# Side-chain replacements in a minibinder against a transcription-repair coupling factor

The binder covers a helical stretch of the Spirosoma transcription-repair coupling factor, together with nearby loops and a largely hydrophobic patch on the adjoining strands. All structures here are modeled, and every effect on binding is an estimate that has not been tested by experiment.

Target sequence: MFVHTVFFWLRHPESQDDHQALRAGLEGLKSITDITTAYVGTPAETRRPVIDHSYDFALTLVFADKAAHDAYQVHPGHLAFVDKCSHLWERVQIYDAVS

Starting binder, 87 residues: SKERVLEQAKRIIELSKPEFREENARLLARIIGRNLGYDEELVEEFVEFLRRQGLPESVLEEVRRIFREEGERPGPSEEHVLAALNV

Co-folded model of the target and the binder:
């Protein structure tokens, strides 16, 4: 398994319109067939000191292997998402893991 | 740097399925032009790369047009574009 996890910080975290726009874009990524499992989330209601809850969205994409992940990265649906939505965030953080 | 963005764009095209290459070239022109502005040398290097990949002249002219139109308003940083292309 290849697990691609992305955390997003909005430029304007107070903007409900921007929140809705990014959520819609992230949900749209789920249609890309290279993805095995996808989750779009916001920070949970957990507040232990080691928990970073400063992000606005978390994207978790599970792929069968690295090749499926690489196909996702160059899929026109992914590029369309970047084109439409990348202005909404000021920062991203990416973690890639294998199992 | 703009060179790193160009390298990533070329890699995306090389790894794209043939049926996606024209659409991806247009999307990359929008993303790169909006964020980095118009840079004639970079644009012509990308267009020449696309020609070597076998894309038709009509698409190459469309890519040039998109870069010119989107590059009128400079966007965020090169680092933002590089990170965004990897999400």
């Amino acid at each position: 398994m290849f697990v691609h996890t992305v955390f997003f910080w909005l430029r304007h975290p107070e903007s409900q319109d921007d929140h809705q726009a990014l959520r819609a874009g992230l949900e749209g990524l789920k249609s890309i067939t290279d993805i095995t499992t996808a989750y779009v989330g916001t920070p949970a209601e957990t507040r232990r000191p080691v928990i970073d809850h400063s992000y606005d969205f978390a994207l978790t994409l599970v792929f069968a292997d690295k090749a499926a992940h690489d196909a996702y990265q160059v899929h026109p649906g992914h590029l369309a998402f970047v084109d439409k939505c990348s202005h909404l965030w000021e920062r991203v953080q990416i973690y890639d893991a294998v199992s | 740097s703009k060179e790193r963005v160009l390298e990533q764009a070329k890699r995306i095209i090389e790894l794209s399925k043939p049926e996606f290459r024209e659409e991806n070239a247009r999307l990359l022109a929008r993303i790169i032009g909006r964020n980095l502005g118009y840079d004639e040398e970079l644009v012509e290097e990308f267009v020449e790369f696309l020609r070597r990949q076998g894309l038709p002249e009509s698409v190459l002219e469309e890519v040039r047009r998109i870069f010119r139109e989107e590059g009128e308003r400079p966007g965020p940083s090169e680092e933002h574009v590089l990170a965004a292309l990897n999400v």

In the starting model, binder helix 2 lies along the target from V74 to D83. Binder helix 5 reaches target S86 and W89, and the binder's last residue, V87, sits among target V6, F8, F81, W89 and V92. Each step modifies the parent sequence, meaning the best design so far, and is compared with it.

## 1. L27M + L28P

Applied to this binder, L27M + L28P is predicted to be highly detrimental to binding. In the parent sequence, both helix 2 leucines rest against target L79, and binder L27 also meets target P76 and A80. The variant cannot be placed reliably on the target. Proline lacks a backbone NH and probably disrupts the helix, although its effect is not separated from that of the methionine. Both leucines stay.

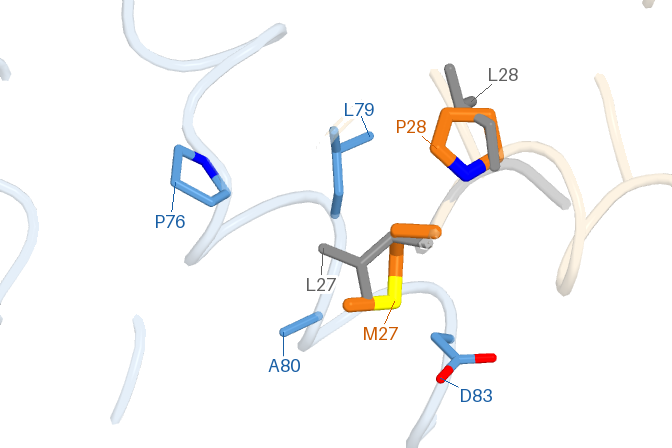
Binder L27M + L28P beside target P76, L79, A80 and D83, with old side chains in gray, new ones in orange and target residues in blue. Only one of the repeated predictions is pictured each time, with dashes for its possible hydrogen bonds; the text counts only contacts that most of the models share.

## 2. A83L + V87I

The likely effect of A83L + V87I is that binding gets neither stronger nor weaker. Binder A83 in helix 5 only grazes target V92 and I94, and leucine finds no lasting contact there. Binder I87 keeps the hydrophobic partners of valine and adds target I94. One of its backbone hydrogen bonds moves from target Y72 to Q73, while binder N86 loses its own bond to Q73. These gains and losses may cancel, and neither replacement is kept.

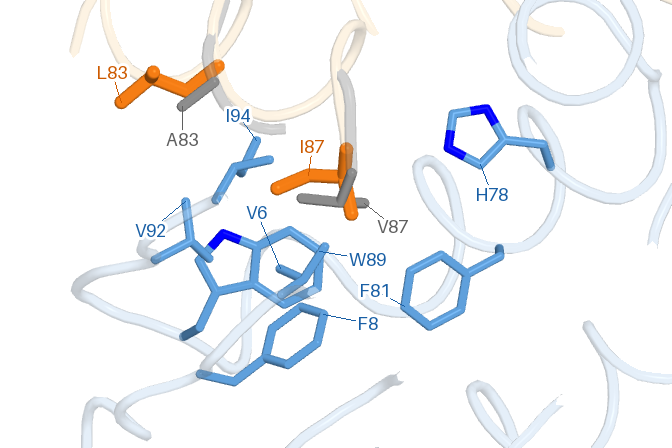
Binder A83L + V87I with target V6, F8, H78, F81, W89, V92 and I94.

## 3. P76F

The modeled interface after P76F is plausibly more stable. Proline in this binder loop only brushes target R11, whereas phenylalanine lies against both R11 and H87 of the target. An aromatic ring suits the flat faces of arginine and histidine, which may explain the gain. F76 enters the parent sequence.

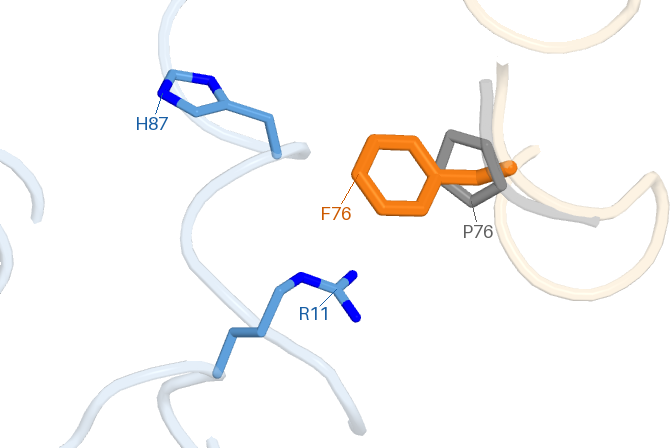
Binder P76F beside target R11 and H87.

## 4. L28Q + N86V

Were the binder to take on L28Q + N86V, the expected result would be weaker binding. In helix 2, glutamine gives up most of the contact that leucine makes with target L79. In helix 5, binder V86 retains the backbone hydrogen bond to target Q73 and adds one to target H4. The lost hydrophobic packing is therefore the more probable cause, though neither replacement is tested alone. The pair is dropped.

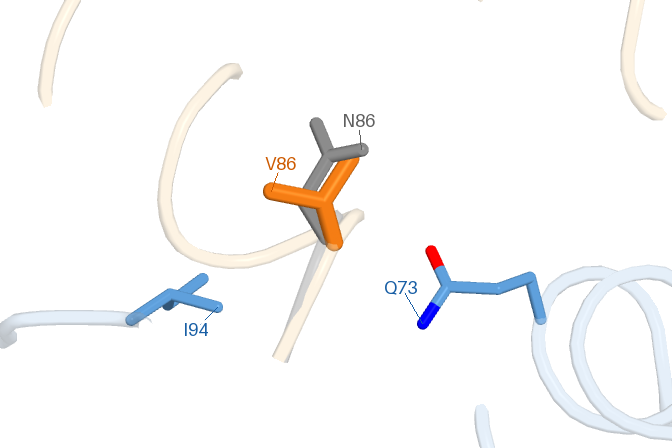
Binder N86V beside target Q73 and I94.

## 5. L15Q + F20Y

In the models, L15Q + F20Y appears to boost binding. Position 15 in binder helix 1 makes only marginal contact with target V74 as either residue. In helix 2, tyrosine preserves the contact of phenylalanine with target P76 and extends it to target H75. That wider coverage is a reasonable explanation, but the glutamine may also contribute. Both replacements are carried forward.

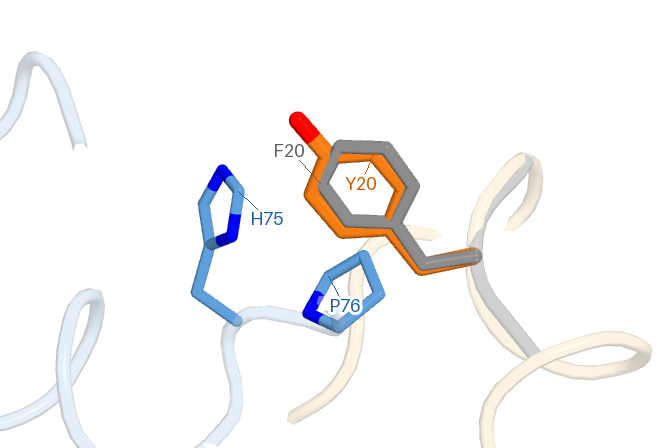
Binder F20Y beside target H75 and P76.

## 6. A84H

Against the parent sequence, A84H is predicted to lose heavily on binding. This helix 5 alanine lies just within reach of target H78, V82, S86 and W89. Histidine forms a hydrogen bond to target W89 and presses against W89 and V92, but binder I31 loses target L79 and binder H80 loses its packing against W89. The larger side chain seems to wedge the surfaces apart, so A84 stays.

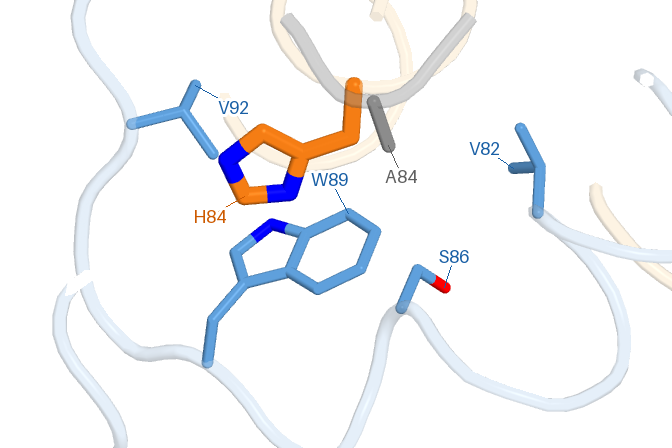
Binder A84H with target V82, S86, W89 and V92.

## 7. N86H

Applied to this binder, N86H is predicted to be neutral for binding. Both residues form a hydrogen bond to target Q73 through the binder backbone, which probably makes the identity of the side chain unimportant. The parent sequence keeps N86.

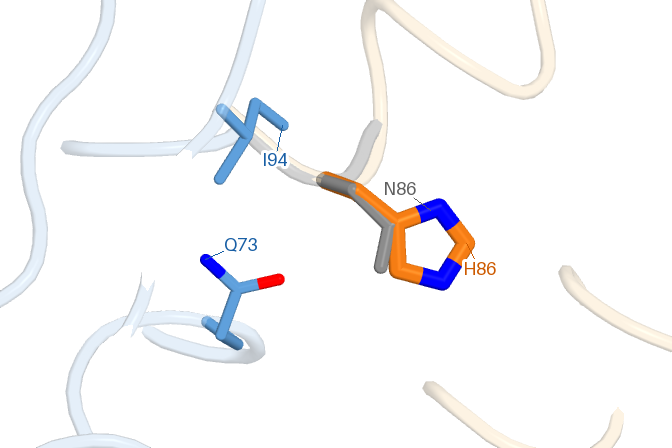
Binder N86H beside target Q73 and I94.

## 8. K17P + N35L

The expected effect of K17P + N35L is that binding gets stronger. Binder N35 in helix 2 scarcely reaches target S86, whereas leucine settles against target H87. Loop residue K17 has no persistent target contact, and proline there lightly touches target V74. Binder I12 meanwhile loses its packing against target L79. New nonpolar contact at position 35, a stiffer loop at 17, or both could outweigh that loss. Both replacements join the parent sequence.

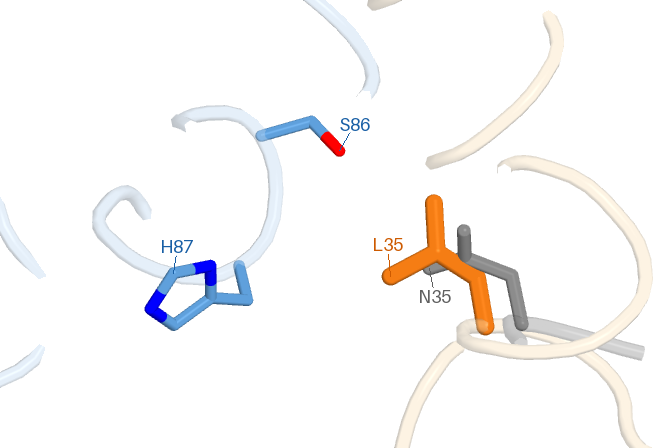
Binder N35L beside target S86 and H87.

## 9. V87Y

After V87Y, the interface is predicted to be far less stable. Tyrosine keeps target W89 and V92 and reaches I94, but loses V6, F8 and F81. Its backbone hydrogen bonds shift from target H4 and Y72 to Q73 and H78, and binder N86 no longer bonds to Q73. The ring is probably too large for the pocket that valine occupies and displaces the end of the chain. V87 is retained.

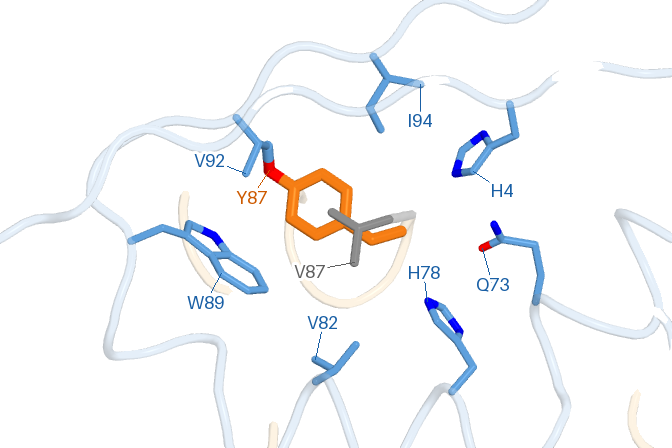
Binder V87Y with target H4, Q73, H78, V82, W89, V92 and I94.

## 10. A83M + N86E

Were the binder to take on A83M + N86E, little change in binding would be expected. Methionine turns the glancing contact of alanine with target V92 and I94 into fuller packing. Binder E86 keeps the backbone hydrogen bond to target Q73 and adds one to H4. The contacts do not explain why these additions bring no benefit, and the parent sequence is unchanged.

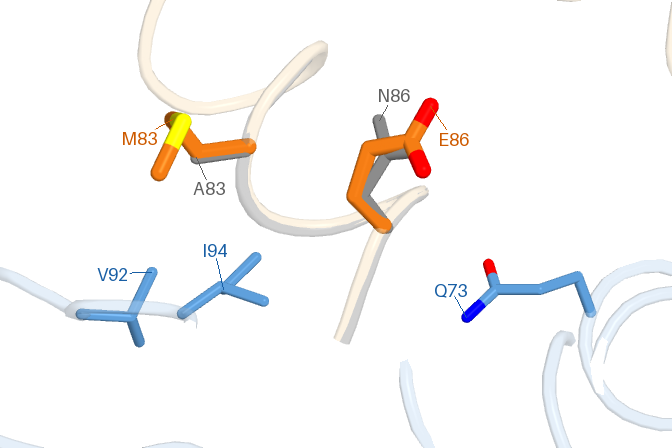
Binder A83M + N86E with target Q73, V92 and I94.

## 11. Y20V + H80W

As computed, Y20V + H80W appears to compromise binding. Valine at binder position 20 holds target P76 but no longer reaches H75. In helix 5, tryptophan spreads over target S86, W89 and E90, exchanging the hydrogen bond of histidine to the S86 backbone for one to the E90 backbone. Binder F76 loses target H87, while binder R34 gains a bond to the backbone of target D83. Either replacement could be responsible, and neither is kept.

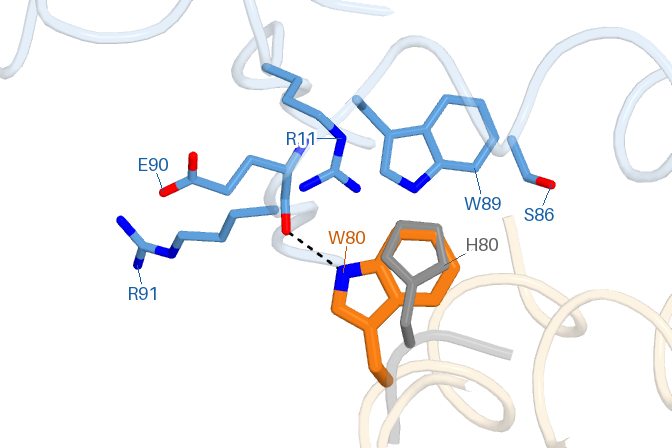
Binder H80W with target R11, S86, W89, E90 and R91.

## 12. E23L

Against the parent sequence, E23L likely ties on predicted binding. Glutamate and leucine at this helix 2 position both lean on target P76, suggesting that the contact needs only some side-chain carbon and does not depend on charge. E23 stays.

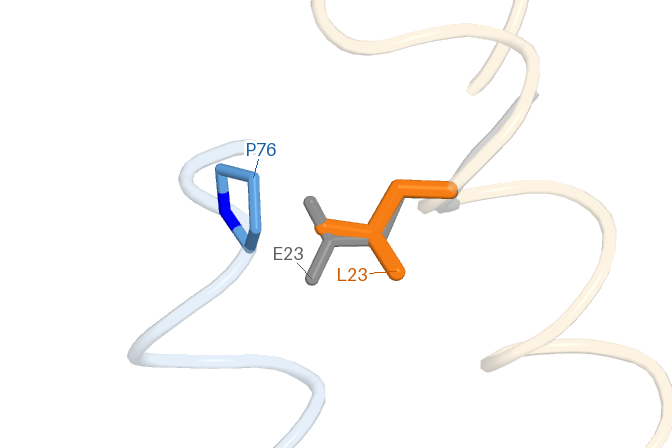
Binder E23L beside target P76.

## 13. N24Y + L35Q

Applied to this binder, N24Y + L35Q is predicted to be severely detrimental to binding. Binder N24 forms a hydrogen bond to the backbone of target V74 and touches L79, while binder L35 covers target H87. The variant yields no dependable bound arrangement, so its contacts are unknown. Tyrosine may be too bulky for the close approach to the target backbone, and glutamine may weaken the nonpolar contact further along helix 2. Both are discarded.

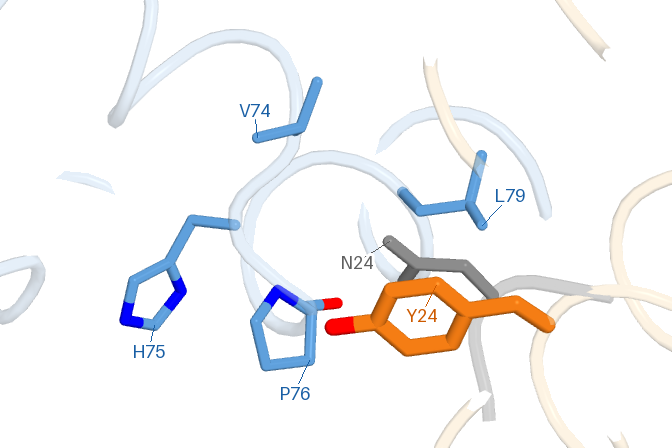
Binder N24Y with target V74, H75, P76 and L79.

## 14. L27H + V87M

The likely effect of L27H + V87M is that modeled binding gets weaker. Binder H27 gains a hydrogen bond to target D83 but loses P76. Binder M87 trades target V6 and V92 for V82 and I94, and its backbone bonds move to Q73 and H78, as with tyrosine. Binder L28 and I31 both lose target L79 and binder N86 loses Q73, although binder N24 gains target P76. Both helices seem to be reseated, and the two effects cannot be separated. The parent sequence stands.

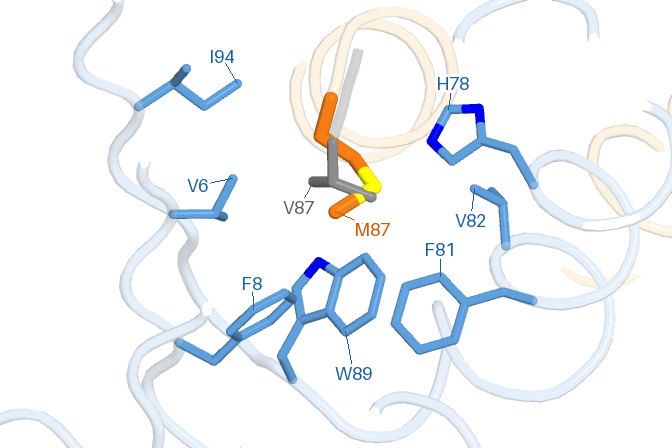
Binder V87M with target V6, F8, H78, F81, V82, W89 and I94.

## 15. F76S + H80F

The computed interface after F76S + H80F is plausibly less stable. Serine barely reaches target R11 and leaves target H87, undoing the packing gained in step 3. Binder F80 contacts target W89 and E90 but has no side-chain donor for the backbone of target S86. Binder R34 again gains a bond to the target D83 backbone, apparently without compensating. Either loss may matter, and F76 and H80 are retained.

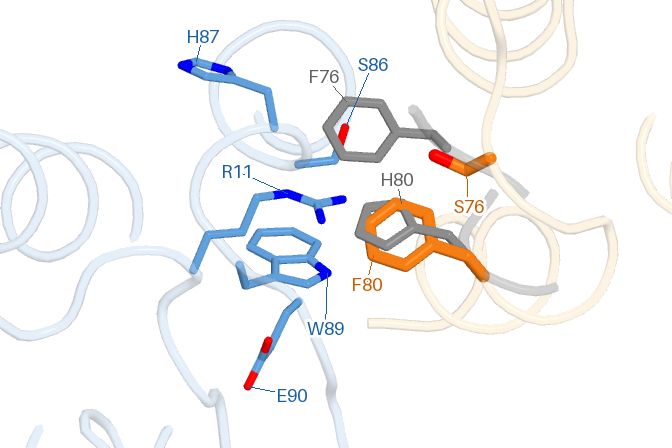
Binder F76S + H80F with target R11, S86, H87, W89 and E90.

## 16. Q15L + N24V

Were the binder to take on Q15L + N24V, the predicted result would be reduced binding. The restored leucine at position 15 still only skims target V74. Valine at 24 keeps target L79 but cannot form the hydrogen bond of asparagine to the V74 backbone. Binder Y20 also loses target H75, and binder L28 loses L79. The missing bond may loosen helix 2, though a cost from Q15L is not excluded. Neither replacement is adopted.

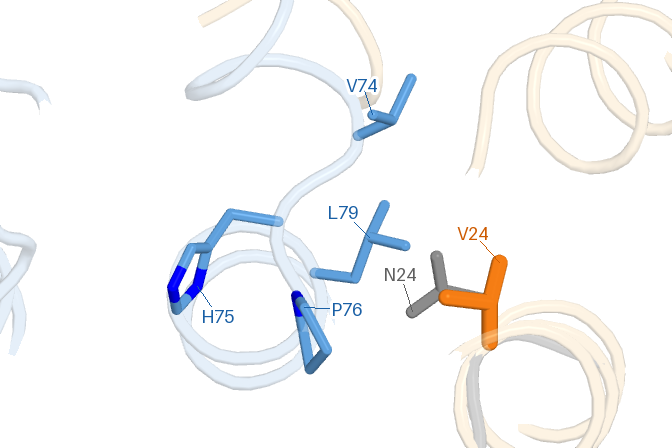
Binder N24V with target V74, H75, P76 and L79.

## The best design and what the target favors

The best design comes from step 8 and carries L15Q + K17P + F20Y + N35L + P76F. It is predicted to bind far better than the starting binder, and its interface is modeled with confidence.

Final sequence: SKERVLEQAKRIIEQSPPEYREENARLLARIIGRLLGYDEELVEEFVEFLRRQGLPESVLEEVRRIFREEGERPGFSEEHVLAALNV

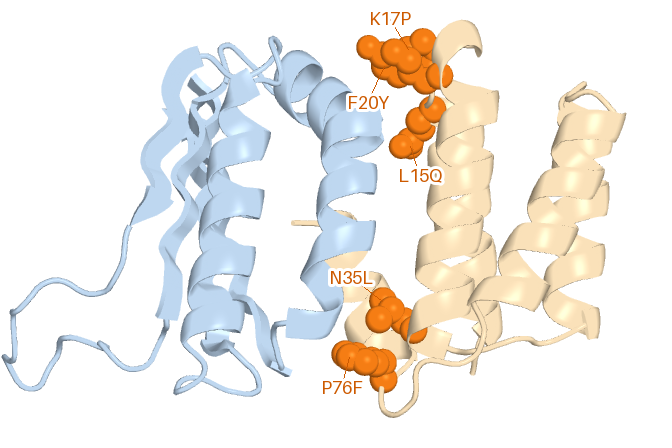
The whole final complex, with the target in pale blue, the binder in pale orange and side chains that differ from the start as orange spheres.

Along helix 2, the predictions favor a nonpolar face, with binder L27, L28 and I31 gathered around target L79. Polar contacts flank it: binder N24 bonds to the target V74 backbone, and binder R30 and R34 form salt bridges with target D83. The favored additions lie at the edges, where binder Y20 covers target H75 and P76, and binder L35 and F76 join R73 around target H87. Of these additions, only the aromatic F76, which also meets target R11, is supported by a single replacement.

At the C-terminal end, the models favor a compact, branched side chain, valine or isoleucine, at binder position 87, in the pocket of target V6, F8, F81, W89 and V92. They also favor keeping a small residue at 84 and, less certainly, a histidine at 80 that bonds to the target S86 backbone. Binder positions 23, 83 and 86 tolerate change without evident gain.

The predictions argue against large rings at binder positions 84 and 87. On the weaker evidence of paired replacements, they also disfavor proline or glutamine at 28 and removal of the asparagine at 24. Overall, they favor extending the rim of the interface while preserving the fit of helix 2 and the terminal pocket.